User: The target is a TRASH domain-containing protein from Acidianus, possibly just one domain of it: MNKETNEIRLSEIEYKILQILKTDARTPASQIAKQLGISRVTVSRAIESLKNKGIKFSVNFVEKDLVGIITSDSCLSEECFKTITGDYVSLVRADSVEELEKSLENHNIKNIIIAHHLGKRIVKSALYCDYCGGKIESEPIIYKRGKKIYYTCCKACLDGLKRKIDFNIKNK

The starting minibinder is: GEEEEERERRARLRRLRRALRRALRRLAREIRNGATVEITLDDDGTYNVYFRRPNQPARYIFRVR

The two are predicted to dock like this:
């Protein structure tokens, strides 16, 4: 991806494929090929090109209930827009009032529109180790026990978690 | 000076926080059902709170000074 411009340039085929995948990211390459009248190989090549240009086709299910649309003298978040009149409009997503309040510190706020996200929003979320409570910065170790799923940051925490769960079951 | 400007900014922030908490405590269910709250700073440093249901005009609810 060219990080020096605000443009990602797509071929006609890439653009058409992107429009299909914007509707349903799980559309199989065979269905795309049939719909566009091109080979599956051409579709696969174009999808790889889209990925190399930084376009991702993934779904991460995360719920954040509050959205603040905030007009201020400076940006409050990375999703920030400068208006023609020189104000900044920031989009701030939060799980609680307290989180939203904290984002307002050190800024001069002219206007806030507060809304609840209707339907489900798909965002990346942080994972925390079920044993030590620390933020998992890399790939988690996934441990399934019955119907429950646990995440740990390392093998030592996994082993500790297993012993803790076994102890709690015995001493019920 | 800078100290006075900082003091005024903190006071405005405290008023904004009160407006937020009051609005969300009072209107949380309505917001979950698609209503919005708008909080606007007046020239005199007062925050005014408006409430809007979809496809309806905004209604003035309260202010914090």
């Amino acid at each position: 991806m060219n990080k020096e411009t605000n443009e990602i340039r797509l071929s006609e085929i890439e653009y058409k494929i992107l429009q299909i995948l914007k509707t349903d990211a799980r559309t199989p390459a065979s269905q795309i090929a049939k719909q566009l009248g091109i080979s599956r190989v051409t579709v696969s090549r174009a999808i790889e090109s889209l990925k190399n240009k930084g376009i991702k086709f993934s779904v991460n299910f995360v719920e954040k209930d509050l959205v603040g649309i905030i007009t201020s003298d400076s940006c409050l978040s990375e999703e920030c827009f400068k208006t023609i009149t020189g104000d900044y409009v920031s989009l701030v997503r939060a799980d609680s009032v307290e989180e939203l309040e904290k984002s307002l510190e050190n800024h001069n706020i002219k206007n806030i529109i507060i809304a609840h996200h209707l339907g489900k929003r798909i965002v990346k979320s942080a994972l925390y180790c079920d044993y030590c409570g620390g933020k998992i910065e890399s790939e988690p170790i996934i441990y399934k026990r019955g119907k429950k799923i646990y995440y740990t940051c390392c093998k030592a925490c996994l082993d500790g978690l297993k012993r803790k769960i076994d102890f709690n079951i015995k001493n019920k | 000076g800078e100290e006075e400007e900082e003091r005024e900014r903190r006071a405005r922030l405290r008023r904004l926080r009160r407006a937020l908490r009051r609005a969300l405590r009072r209107l949380a269910r309505e917001i979950r059902n698609g209503a919005t709250v708008e909080i606007t700073l007046d020239d005199d440093g007062t925050y005014n709170v408006y409430f809007r249901r979809p496809n309806q005009p905004a209604r003035y609810i309260f202010r914090v000074r």

Where do they meet?

Advisor: Every structure and binding effect here is predicted; none comes from measurement. The binder ends at position 65, so higher numbers belong to the target. The site runs from a target helix (Val97, Glu101, Leu104) through a loop (Glu105 to Ile109) into a strand (Lys110 to His116). The binder's first helix lies across it, while its first strand pairs with the target's through the backbones of Val37, Ile39 and Leu41.

User: Does V37F make a worse binder than the starting design?

Advisor: Yes, it is predicted to bind far worse. Val37 makes a backbone hydrogen bond with target Ile114, and with Phe there, no reliable complex emerges. The ring may be too bulky for the paired strands, though that is only an inference.

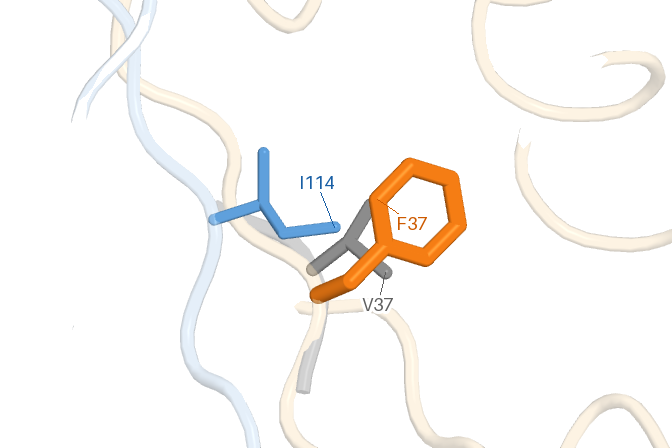
V37F near target Ile114, with the variant overlaid on the earlier pose; the old side chain is gray, the new one orange and the target's residues blue. The close-ups each come from a single predicted structure, whose polar contacts are dashed; the text follows the consensus of the predictions, so the two can differ.

User: Would N33Q count as affinity-maturing?

Advisor: No, predicted affinity stays flat. Neither Asn nor the longer Gln at this helix position keeps in contact with the target. The starting design remains the running best.

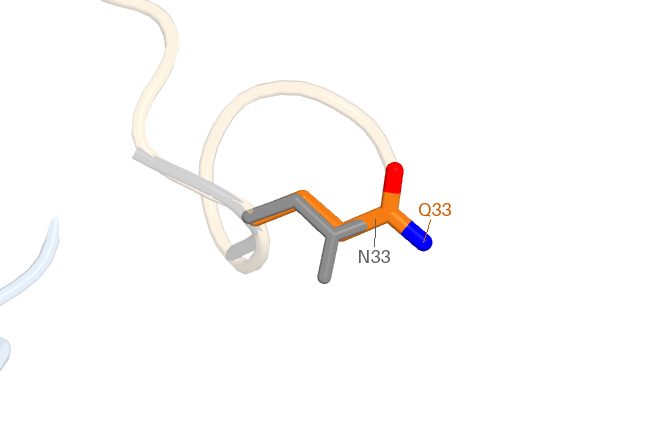
N33Q, with no target residue near enough to draw.

User: After R17E, how well does it bind?

Advisor: Probably far less well. Arg17, in the helix, lies against target Glu101 and forms a salt bridge with Glu105. The candidate has no dependable docked position, plausibly because Glu puts a negative charge beside those acids.

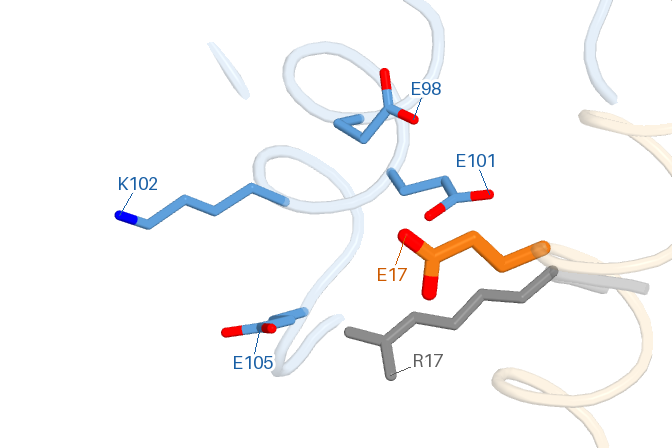
R17E overlaid on the earlier pose, with target Glu98, Glu101, Lys102 and Glu105.

User: Is binding lost with L13Y?

Advisor: No, the prediction is a gain. Like Leu, Tyr at this helix position rests against target Leu104 and Glu105, but it adds a hydrogen bond to the backbone of Glu101. Binder Arg9 also picks up Asn106, while Arg17 loses its salt bridge. A ring that both covers the surface and offers a hydroxyl seems to suit this spot. This becomes the running best.

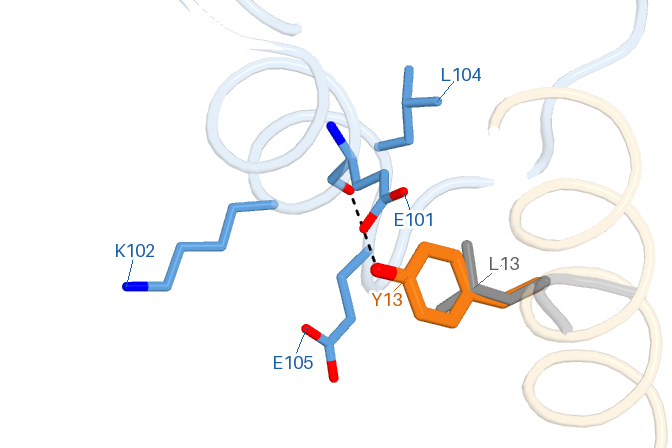
L13Y with target Glu101, Lys102, Leu104 and Glu105.

User: Would you keep I31N or drop it?

Advisor: Drop it; predicted binding suffers badly. Ile31, late in the helix, touches target Ala115, and Asn has no lasting contact. Binder Met-sized or smaller hydrophobic groups would shed water more easily than this polar amide, which may explain the cost. The losses spread, too: Leu24 leaves Ile114, and Glu38 and Thr40 each give up an interaction with Asn111.

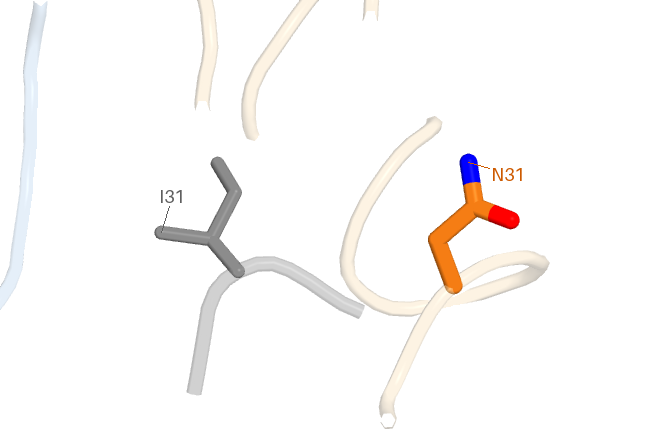
I31N, with the old binder overlaid on the new pose and no target residue near enough to draw.

User: Is the Y13R candidate a worse binder than the running best?

Advisor: Yes, it is expected to bind worse. Arg only grazes target Asn106, giving up Tyr's hydrogen bond and its fit against Leu104 and Glu105. Binder Arg9 and Arg12 also lose their loop contacts. A positive charge near the target's acids apparently cannot replace the ring.

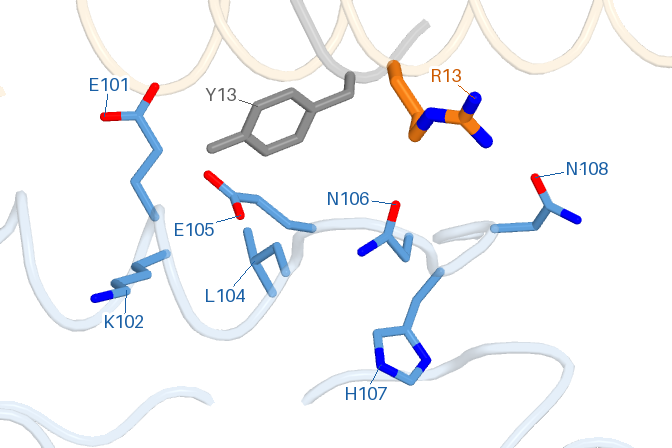
Y13R with target Glu101, Lys102 and Leu104 through Asn108.

User: Does L24M mature affinity?

Advisor: Yes, in the prediction it does, and it joins L13Y in the running best. Leu and Met both sit against target Val97 and Ile114, so the contacts don't explain the gain. Flexible, unbranched Met may settle better into this hydrophobic patch.

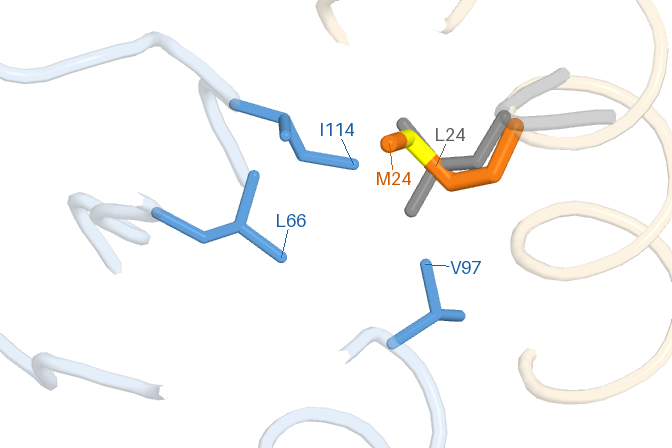
L24M with target Leu66, Val97 and Ile114.

User: How does it bind after Y13K/I39F?

Advisor: Probably much less well. Lys13 keeps only the contact with target Glu105. On the strand, Phe39 retains the backbone bond to Ile112 and presses against Ile112 and Ile114, but binder Leu20 loses Val97 and Ile114, and Val37 loses its packing with Ile114. Losing Tyr and crowding the interface could both contribute; neither edit can be blamed alone.

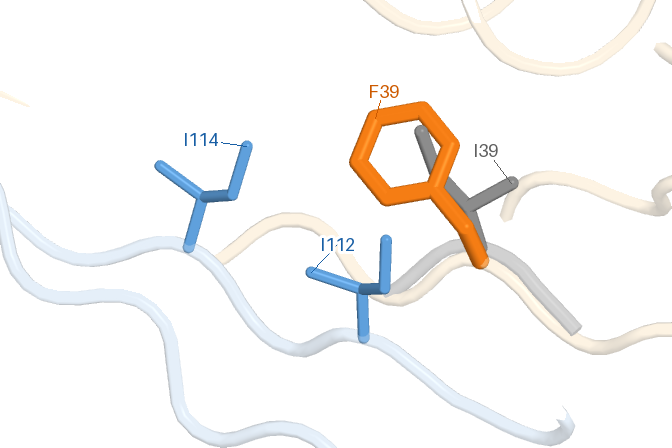
I39F with target Ile112 and Ile114, the old binder overlaid on the new pose.

User: Does Y47N cost any binding?

Advisor: Yes, computed binding declines. From the binder's second strand, Tyr47 hydrogen-bonds to the backbone of target Ile109. Asn seems too short to reach, and a new contact between Tyr13 and Glu101 doesn't compensate.

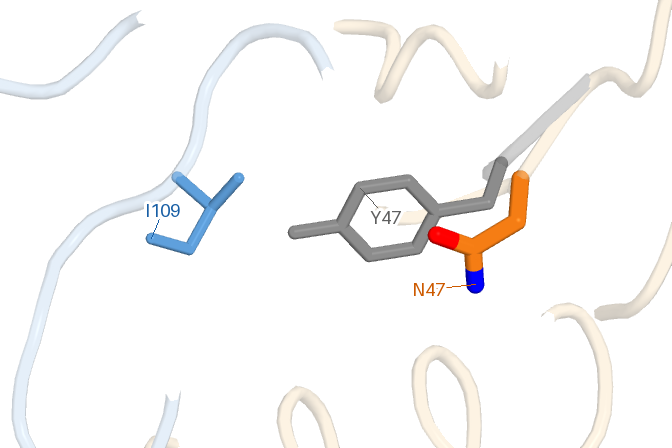
Y47N with target Ile109.

User: Keep or drop Y47W/N55G?

Advisor: Either way; predicted binding hardly shifts. Trp47 trades the hydrogen bond for packing against target Ile109, while loop position 55 stays out of contact as Asn or Gly. The running best keeps Tyr47 and Asn55.

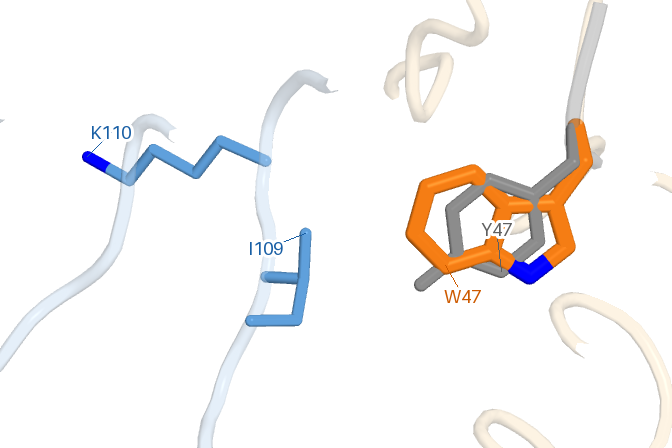
Y47W with target Ile109 and Lys110, the old binder overlaid on the new pose.

User: Does Y13E leave it a worse binder than the running best?

Advisor: Yes, it is modelled as worse. Glu hydrogen-bonds to the backbone of target Asn106 but abandons Glu101, Leu104 and Glu105. Since Arg also fares poorly, the missing Tyr contacts are a likelier explanation than the sign of the charge.

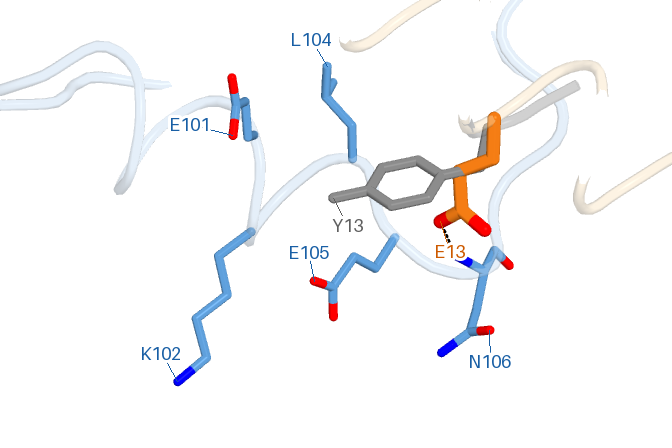
Y13E with target Glu101, Lys102, Leu104, Glu105 and Asn106.

User: Would L20I/I31V be an affinity-maturing change?

Advisor: Yes, predicted affinity rises, and both helix edits enter the running best. Leu20 touches target Val97, Glu101 and Ile114, whereas Ile keeps just Ile114. Val31 holds Ala115 but lets go of His116. Elsewhere, Tyr13 gains packing with Glu101 and Thr36 with Ile113, while Val37 loses it with Ile114. These compact hydrophobic residues may let the binder seat differently, but the credit can't be divided.

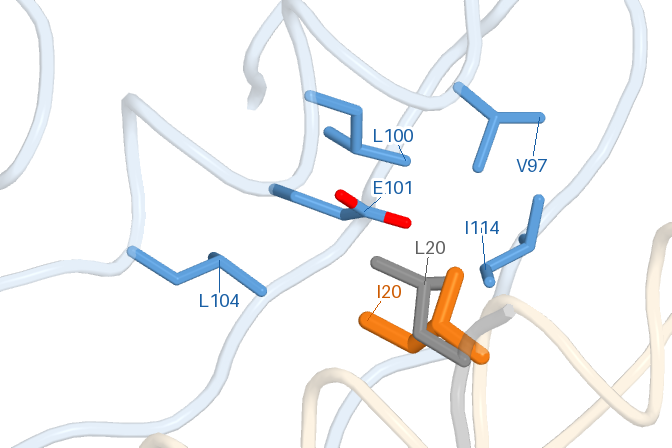
L20I with target Val97, Leu100, Glu101, Leu104 and Ile114.

User: On this background, how well does Y13R bind?

Advisor: Probably less well than the running best. Arg again only brushes target Asn106, in place of Tyr's hold on Glu101, Leu104 and Glu105. Arg9 and Arg12 lose the loop, and Leu16 loses Leu104, suggesting that Tyr13 steadies its helix neighbours.

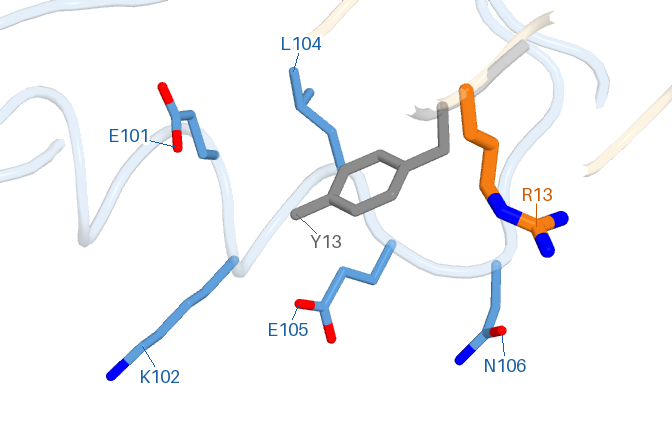
Y13R with target Glu101, Lys102, Leu104, Glu105 and Asn106.

User: Is binding lost with R32E?

Advisor: No, it is predicted to be preserved. Arg32, near the helix end, leans on target His116; Glu skims His116 and Leu118. Charge seems to matter little at this edge, and Arg stays.

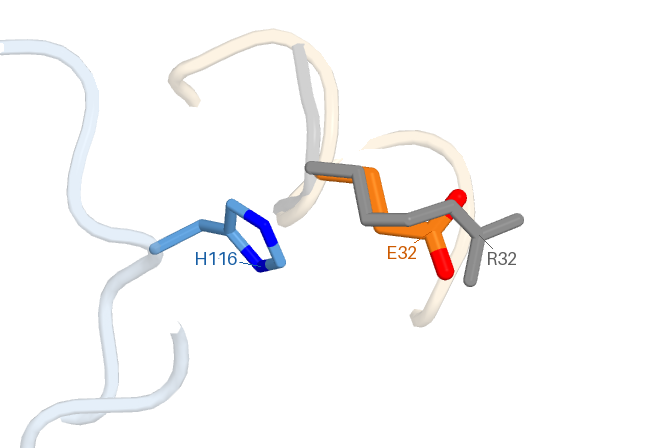
R32E with target His116.

User: Would you keep R12Y/R17Y?

Advisor: Drop it; expected binding suffers. Tyr12 loses Arg's hydrogen bond to target Asn108 and finds no stable partner, while Tyr17 still lies against Glu101. Ile20 gains Glu101, but Glu38 loses its hydrogen bond to Asn111. The cost could come from the lost bonds or from less positive charge near the target's acids; the two edits aren't separated.

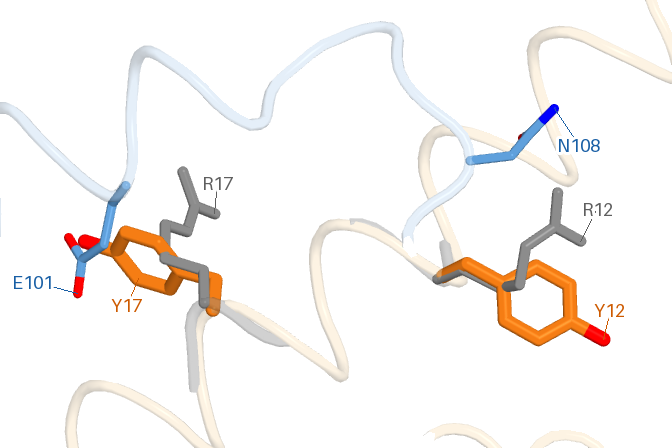
R12Y/R17Y with target Glu101 and Asn108.

User: Is Y47W alone worse than the running best?

Advisor: No, it is predicted to bind about the same. Trp again swaps the backbone bond for packing against target Ile109, and Arg9 gains a hydrogen bond to Asn106. Either large aromatic seems able to span the gap that Asn cannot. Tyr stays.

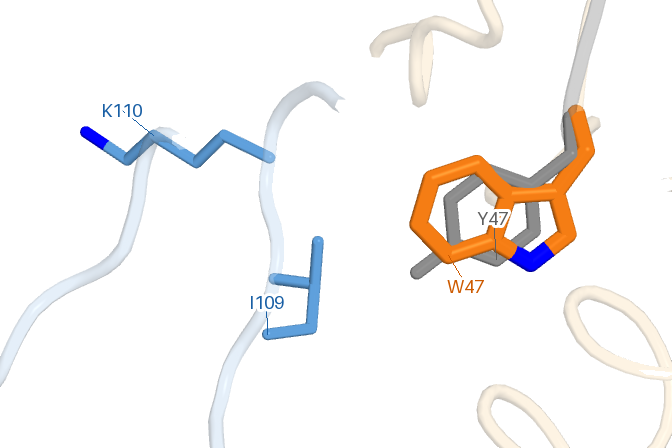
Y47W with target Ile109 and Lys110.

User: Does R32E/Y47W mature affinity?

Advisor: No, computed affinity stays level. Glu32 rests against target His116 as Arg does, Trp47 meets Ile109 without Tyr's hydrogen bond, and Arg9 loses Asn106. Each edit is neutral alone, and the pair isn't carried forward.

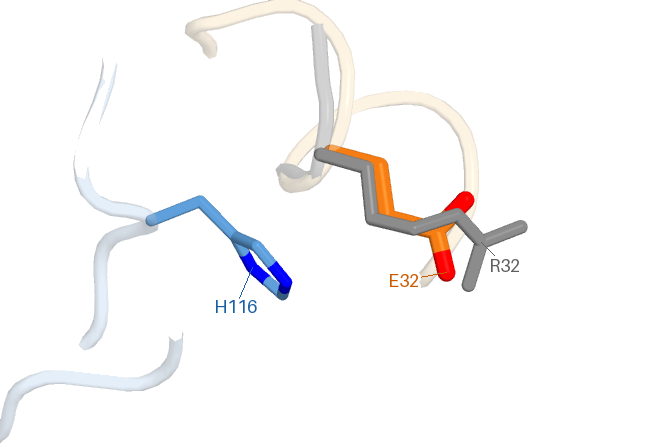
R32E with target His116.

User: Which design is best overall?

Advisor: The one carrying L13Y/L20I/L24M/I31V, predicted to bind far better than the start, with a confidently modelled interface: GEEEEERERRARYRRLRRAIRRAMRRLAREVRNGATVEITLDDDGTYNVYFRRPNQPARYIFRVR

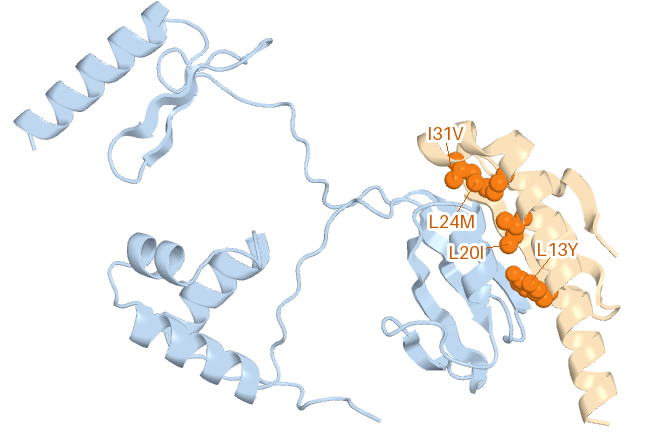
The whole final complex, with the target pale blue, the binder pale orange and side chains that differ from the start as orange spheres.

User: What does this target want from a binder?

Advisor: The predictions favor a strand whose positions 37, 39 and 41 pair with the backbones of target Ile114, Ile112 and Lys110, with polar Glu38 and Thr40 meeting Asn111. Beside it, they favor a helix with nonpolar side chains: Leu16 against Leu104 and Ile109, Ile20 against Ile114, Met24 against Val97 and Ile114, and Val31 against Ala115.

Position 13 does best with Tyr, which covers Leu104 and bonds to the Glu101 backbone. The best design also keeps Arg17 and Arg21 by Glu101, and Arg12 by Asn108. Position 47 suits a large aromatic, Tyr or Trp, while 32, 33 and 55 tolerate the changes tried.

The predictions disfavor a charged residue at 13, Glu at 17, Asn at 31 or 47, and Phe at 37. Phe39, Tyr12 and Tyr17 are suspect, but appear only in combinations.